Client: How does a small protein grip a surface that mixes charged side chains, which water solvates well, with exposed nonpolar ones? That is the problem on this bacterial DUF1643 domain-containing protein, and I have a 63-residue minibinder to start from.

The target sequence is: MPADPIAAAAADTAALDLFTAGTAVLSPCGTYRYELRRVWGDPTRLACWIMLNPSRADATADDPTIRRCVGYAKAWQLGGIVVRNLFALRATDPAALADHSDPIGPDNDHWLTTPAPAAVTVAAWGVHGTRHGRDQHVRALLAARGITLHHLGALTRDGCPRHPLYLPASAQLRPLPPASAPYSTTRGVSDHD

The starting binder sequence is: MSEEEKEKEEKIEDAAVEVLLKVLKKNPELYDYDDEIYEAEDGKVYLKIYDEDGKLLGTYRLL

Consultant: Burying nonpolar surface generally helps, but polar groups that lose water need new partners. Every structure and binding effect discussed here is computed, not measured. Each variant is compared with the best design so far, the template, and all edits are to the binder.

Client: What about valine 17 to glutamine with tyrosine 33 to alanine?

Consultant: Val17 is in the first helix and Tyr33 in a loop. Their contacts are unknown, since the starting binder has no reliable placement on the target. The variant ranks worse and is also unplaced, so contacts cannot explain the loss.

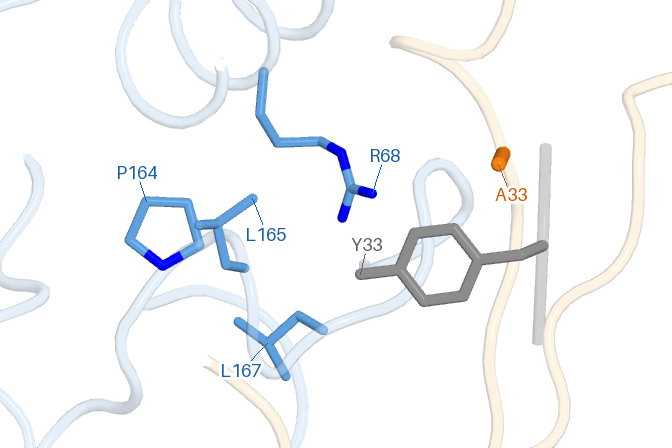
Tyrosine 33 to alanine, with the old side chain gray, the new one orange, and target residues including Arg68 and Leu165 blue. Each close-up shows one of several predicted models, with close polar atoms joined by dashes; a bond that most other predictions lack is treated as absent in the text.

Client: And glutamate 5 to serine with lysine 6 to tyrosine?

Consultant: Neither helix residue has known contacts. The pair is predicted to be neutral, and the template stays. Tyr6 rests against target Arg157, while Ser5 finds no consistent partner.

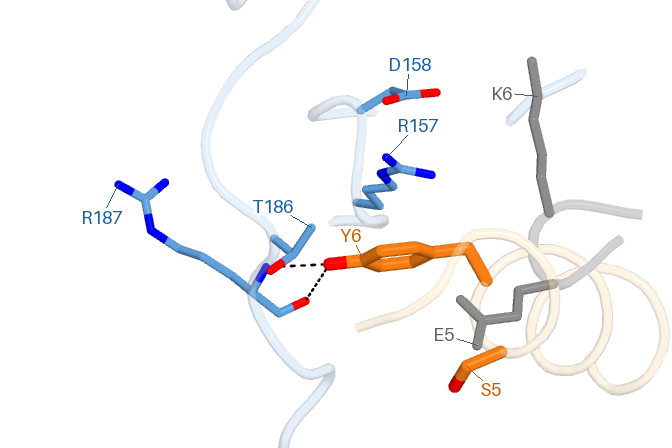
Glutamate 5 to serine and lysine 6 to tyrosine, near target Arg157 and Asp158.

Client: Glutamate 10 to aspartate with glutamate 13 to alanine?

Consultant: These helix residues also lack assigned partners. Shortening both is a predicted loss, with no dependable complex to show why.

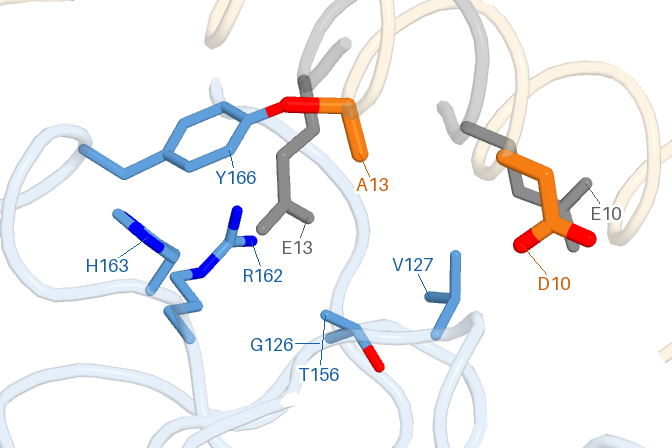
Glutamate 10 to aspartate and glutamate 13 to alanine, near target Gly126, Val127 and Tyr166.

Client: Tyrosine 31 to phenylalanine with glycine 58 to asparagine?

Consultant: Tyr31 is in a loop and Gly58 in the third strand, again without known contacts. This ranks better and becomes the template. The binder now has a defined position: Phe31 lies against target Arg67 and makes a backbone hydrogen bond to target Arg68. Asn58 has no steady contact. Removing the hydroxyl may help the ring settle against the arginine, although neither edit is isolated.

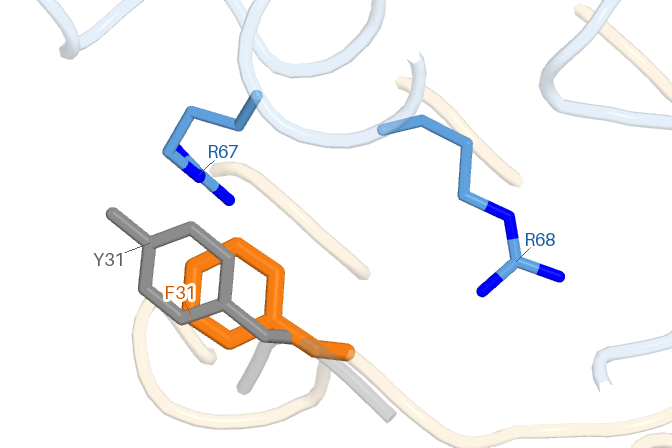
Tyrosine 31 to phenylalanine, beside target Arg67 and Arg68.

Client: How about leucine 24 to asparagine with asparagine 27 to histidine?

Consultant: Helix residue Leu24 touches target Pro64 and Leu165 and has a backbone hydrogen bond to target Arg67, which loop residue Asn27 only grazes. The predicted loss is large, and the placement becomes uncertain. A polar amide probably replaces leucine poorly on that nonpolar patch, though His27 may contribute.

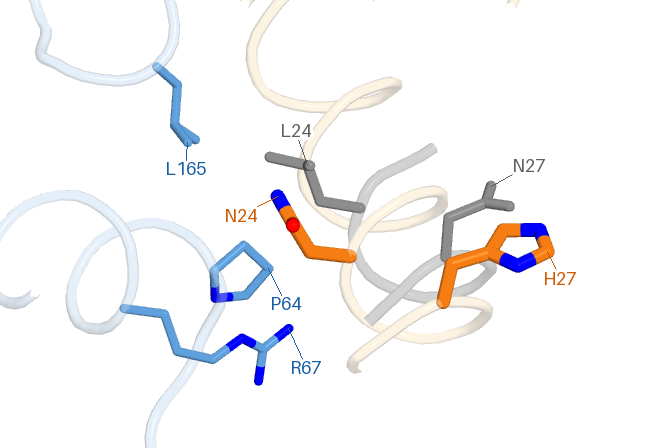
Leucine 24 to asparagine and asparagine 27 to histidine, with target Pro64, Arg67 and Leu165.

Client: Aspartate 34 to glutamine with isoleucine 37 to phenylalanine?

Consultant: Both are in the first strand. Asp34 meets target Pro168 and hydrogen bonds to the backbone of target Ala169, while Ile37 leans on target Tyr166. The variant ranks worse and has no reliable placement. Glutamine may be too long for that hydrogen bond, or phenylalanine too bulky beside the tyrosine.

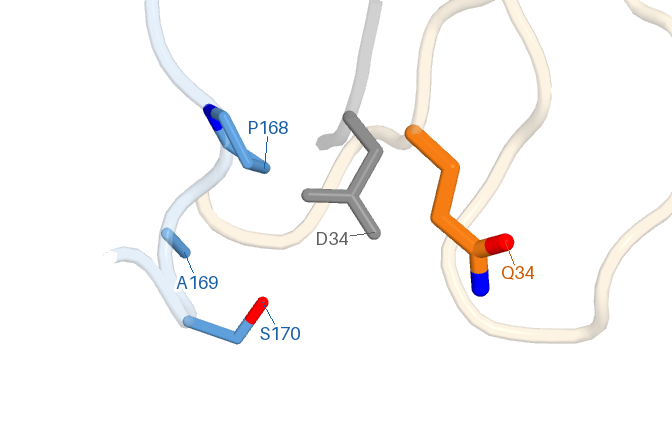
Aspartate 34 to glutamine, by target Pro168, Ala169 and Ser170.

Client: Leucine 20 to tryptophan with leucine 21 to isoleucine?

Consultant: Both helix leucines contact target Leu165, and Leu21 also reaches target Pro64. These edits are predicted to be deleterious, leaving no trustworthy complex. Both keep nonpolar character, so shape is the likelier problem: tryptophan is much larger, and isoleucine branches close to the backbone.

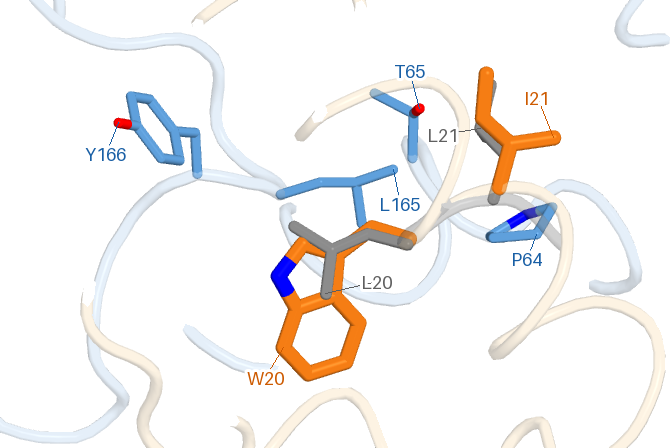
Leucine 20 to tryptophan and leucine 21 to isoleucine, overlaid on the template's pose near target Pro64, Leu165 and Tyr166.

Client: What happens with aspartate 34 to isoleucine and aspartate 35 to glutamate?

Consultant: Asp34 bonds to the backbone of target Ala169, and its strand neighbor Asp35 skims target Leu165 through Pro168. The result is a predicted loss, with the binder's position unresolved. Isoleucine's side chain cannot hydrogen bond, which may account for part of it.

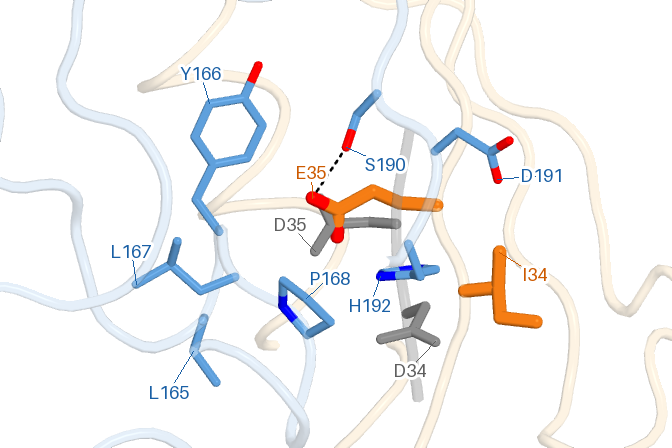
Aspartate 34 to isoleucine and aspartate 35 to glutamate, alongside target Leu165 through Pro168.

Client: Lysine 6 to histidine with glutamate 9 to tryptophan?

Consultant: On the helix, Lys6 forms a salt bridge with target Asp158. Glu9 touches target Val127 and Arg157, hydrogen bonding to the latter's backbone. This variant ranks worse and cannot be placed confidently. Aromatic rings plausibly substitute poorly for charged groups beside this charged target loop.

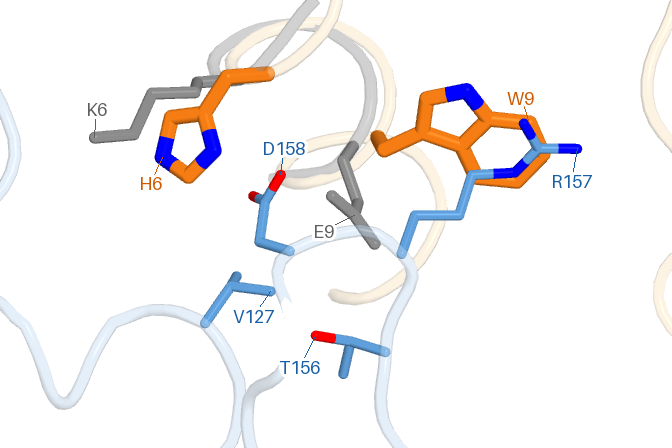
Lysine 6 to histidine and glutamate 9 to tryptophan, near target Val127, Arg157 and Asp158.

Client: Glutamate 10 to lysine with glutamate 13 to lysine?

Consultant: Glu10 sits against target Val127 and His128. Glu13 contacts target Gly126, Val127 and Tyr166, and hydrogen bonds to that valine's backbone. The pair is predicted to be strongly deleterious, and no clear placement survives. Lysine reverses the charge and cannot accept a hydrogen bond as glutamate does, a likely cost at position 13.

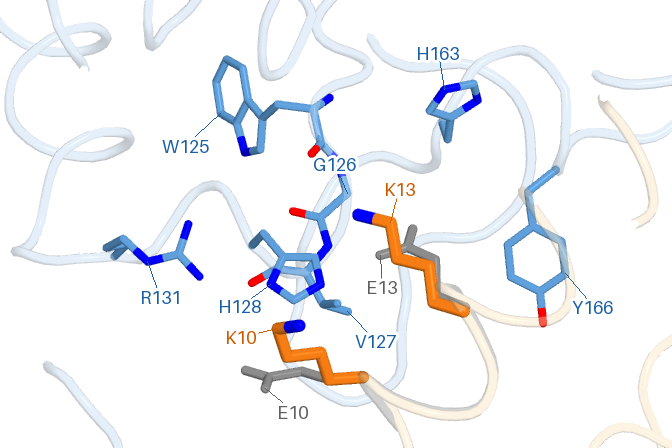
Glutamate 10 to lysine and glutamate 13 to lysine, overlaid on the template's pose near target Val127, His128 and Tyr166.

Client: Leucine 20 to valine with isoleucine 37 to tryptophan?

Consultant: Leu20 contacts target Leu165, and Ile37 target Tyr166. Changing them together ranks worse, with no dependable pose. Valine may fall short of its partner, or tryptophan may crowd the interface.

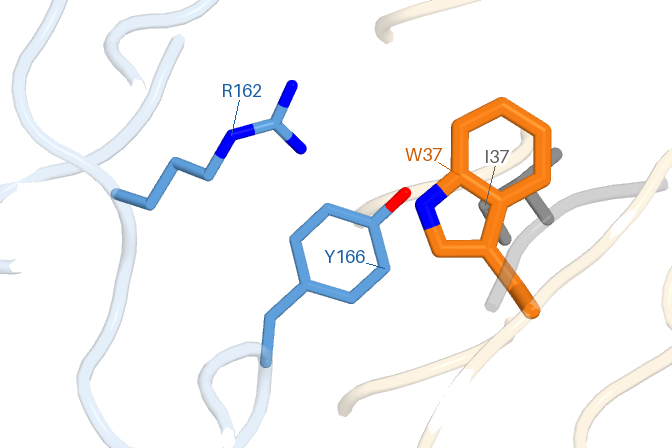
Isoleucine 37 to tryptophan, with target Arg162 and Tyr166.

Client: What about glutamate 9 to aspartate with lysine 25 to glutamate?

Consultant: Glu9 touches target Val127 and bonds to the backbone of target Arg157, while Lys25, further along the helix, rests on target Pro64. This is a predicted gain, and both edits enter the template. Asp9 forms a salt bridge with target Arg157, and Glu25 keeps the proline contact. The shorter acid may meet the arginine's charge more readily, but the charge reversal at position 25 could matter too.

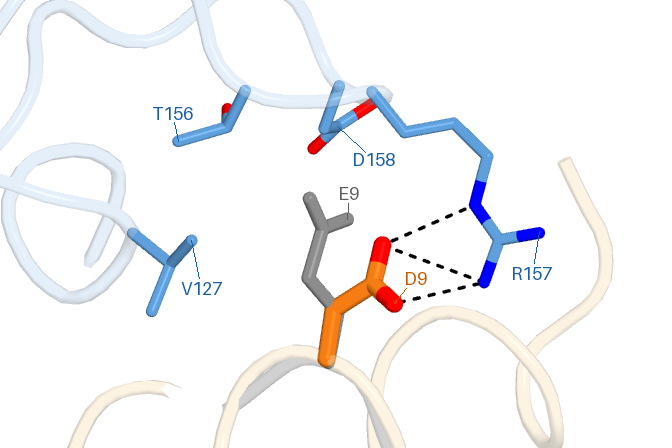
Glutamate 9 to aspartate, near target Val127, Arg157 and Asp158.

Client: Aspartate 9 to glutamate with aspartate 35 to proline?

Consultant: Asp9 holds that salt bridge, and Asp35 brushes target Leu165 through Pro168. The variant ranks far worse, and its placement is uncertain. Disturbing the bridge may contribute, but an earlier template tolerates Glu9, so the contacts do not fully explain a loss this large.

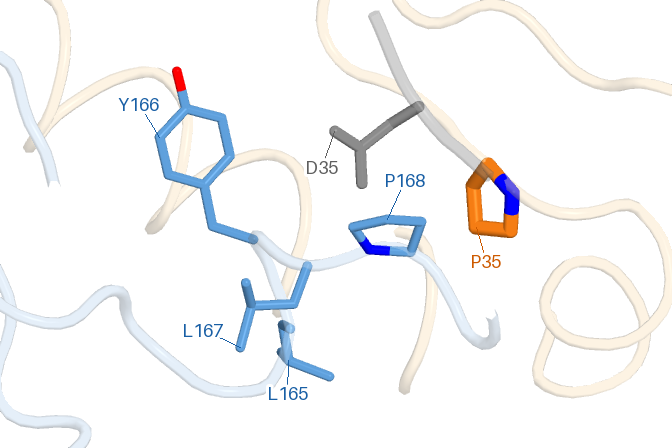
Aspartate 35 to proline, overlaid on the template's pose beside target Leu165 through Pro168.

Client: Glutamate 5 to glutamine with aspartate 9 to tyrosine?

Consultant: Both acids form salt bridges with target Arg157 in this template. Replacing them is predicted to be deleterious. The binder adopts a different pose, where neither new residue has a steady contact. This suggests that the charge pairing helps position the helix.

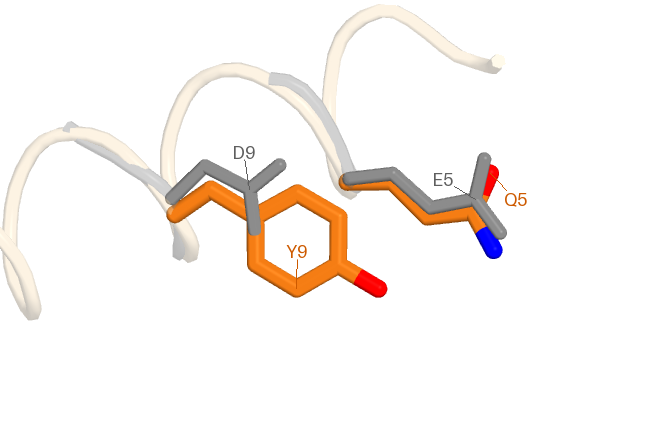
Glutamate 5 to glutamine and aspartate 9 to tyrosine, with the template overlaid on the variant's pose and no target residue close enough to draw.

Client: Leucine 21 to glutamate with aspartate 35 to proline?

Consultant: Leu21 lies against target Pro64 and Leu165, while Asp35 has only its glancing contacts. The predicted gain is large, and this becomes the template. Pro35 nestles against target Tyr166, Leu167 and Pro168, whereas Glu21 merely grazes target Pro64, Thr65 and Leu165. Target Tyr166 also gains a hydrogen bond from binder Glu13 and packing from binder Val17 and Leu20.

Proline's rigid, nonpolar ring may suit that target loop, and giving up the leucine may let the helix settle around the tyrosine. Pro35 also appears in a large predicted loss, alongside Glu9 and Leu21, so it cannot take the credit alone.

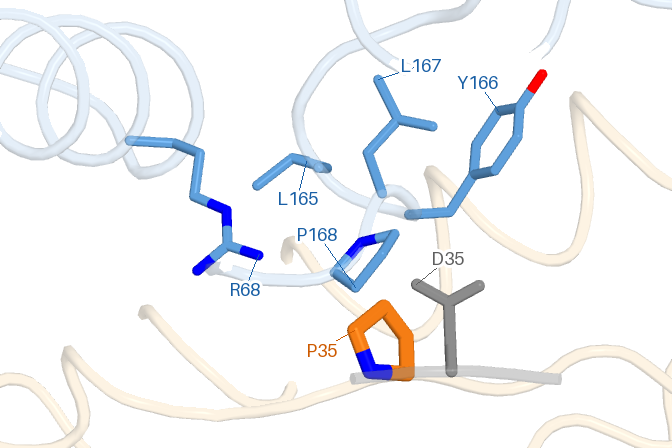
Aspartate 35 to proline, with target Arg68 and Leu165 through Pro168.

Client: And glutamate 13 to leucine with valine 17 to asparagine?

Consultant: Glu13 now hydrogen bonds to target Tyr166 and the backbone of target Val127. Val17 contacts target His163 and Tyr166. The variant ranks far worse, with no credible placement. Leucine cannot make those bonds, and asparagine puts a polar group into a packing position, so either could be responsible.

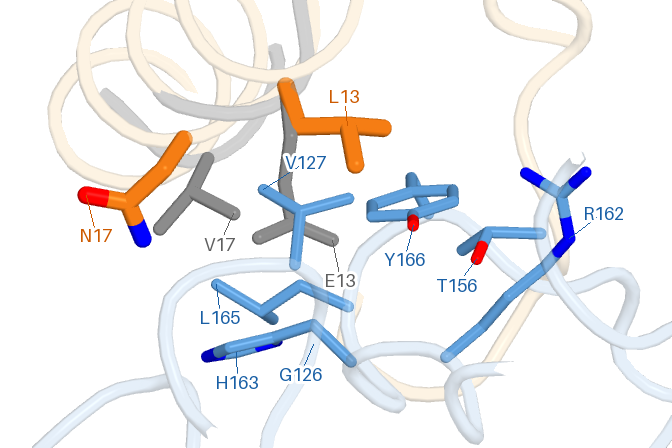
Glutamate 13 to leucine and valine 17 to asparagine, overlaid on the template's pose near target Val127, His163 and Tyr166.

Client: Glutamate 21 to leucine with phenylalanine 31 to tyrosine?

Consultant: Glu21 lightly touches target Pro64, Thr65 and Leu165. Phe31 rests on target Arg67, with a backbone bond to target Arg68. Restoring both starting residues gives a large predicted loss. Leu21 regains its packing on target Pro64 and Leu165, while Tyr31 keeps the backbone bond but loses the contact with target Arg67. That fits a preference for phenylalanine, though Leu21 may itself be unfavorable despite its closer packing.

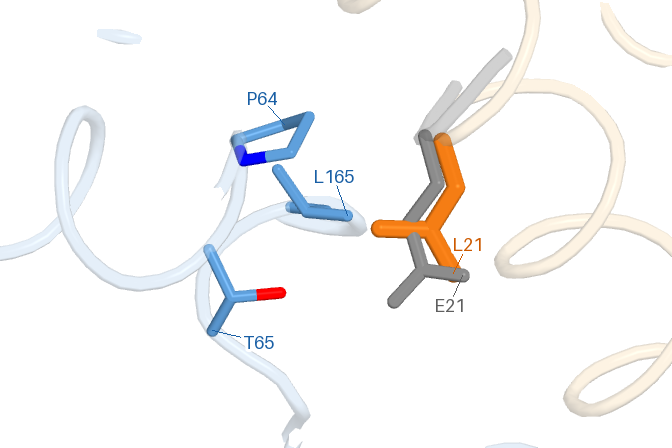
Glutamate 21 to leucine, beside target Pro64, Thr65 and Leu165.

Client: Glutamate 13 to isoleucine with aspartate 34 to glutamine?

Consultant: Glu13 bonds to target Tyr166 and the backbone of target Val127, and Asp34 to the backbone of target Ala169. Together the edits are predicted to be strongly deleterious, and the complex becomes uncertain. Weakening polar anchors on both helix and strand is a plausible cause.

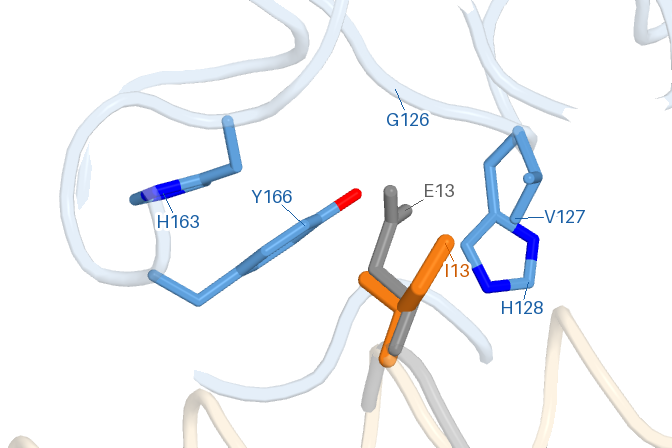
Glutamate 13 to isoleucine, overlaid on the template's pose near target Gly126, Val127 and Tyr166.

Client: Which design ranks best overall?

Consultant: The template carrying Asp9, Glu21, Glu25, Phe31, Pro35 and Asn58. It ranks far better than the start, and its interface is predicted with confidence.

Its sequence is: MSEEEKEKDEKIEDAAVEVLEKVLEKNPELFDYDPEIYEAEDGKVYLKIYDEDGKLLNTYRLL

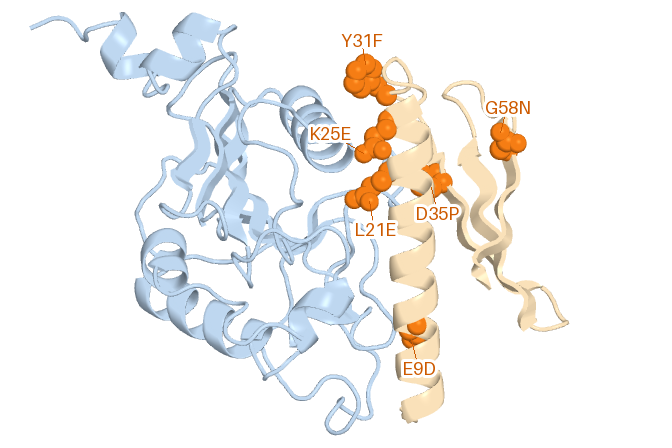
The whole final complex, with the target pale blue, the binder pale orange, and side chains that differ from the start as orange spheres.

Client: So what does this target want from a binder?

Consultant: The predictions favor acids along the early helix: Glu5 and Asp9 for target Arg157, Glu10 and Asp14 beside target His128, and Glu13 bonding to target Tyr166 and the backbone of target Val127. Further along, they favor modest nonpolar side chains, with Val17 and Leu20 around target Tyr166 and Leu24 on target Pro64. Position 21 accepts a glutamate that makes little contact.

Beyond the helix, they favor the aromatic Phe31 and Tyr33 against target Arg67 and Arg68, a short acid at position 34 for the backbone of target Ala169, and nonpolar Pro35 and Ile37 against the target loop around Tyr166.

They disfavor removing the acids at positions 9, 13 and 34, placing polar amides at 17 or 24, and introducing large aromatics at 20 or 37. Because every variant combines two edits, each single-position preference remains an inference.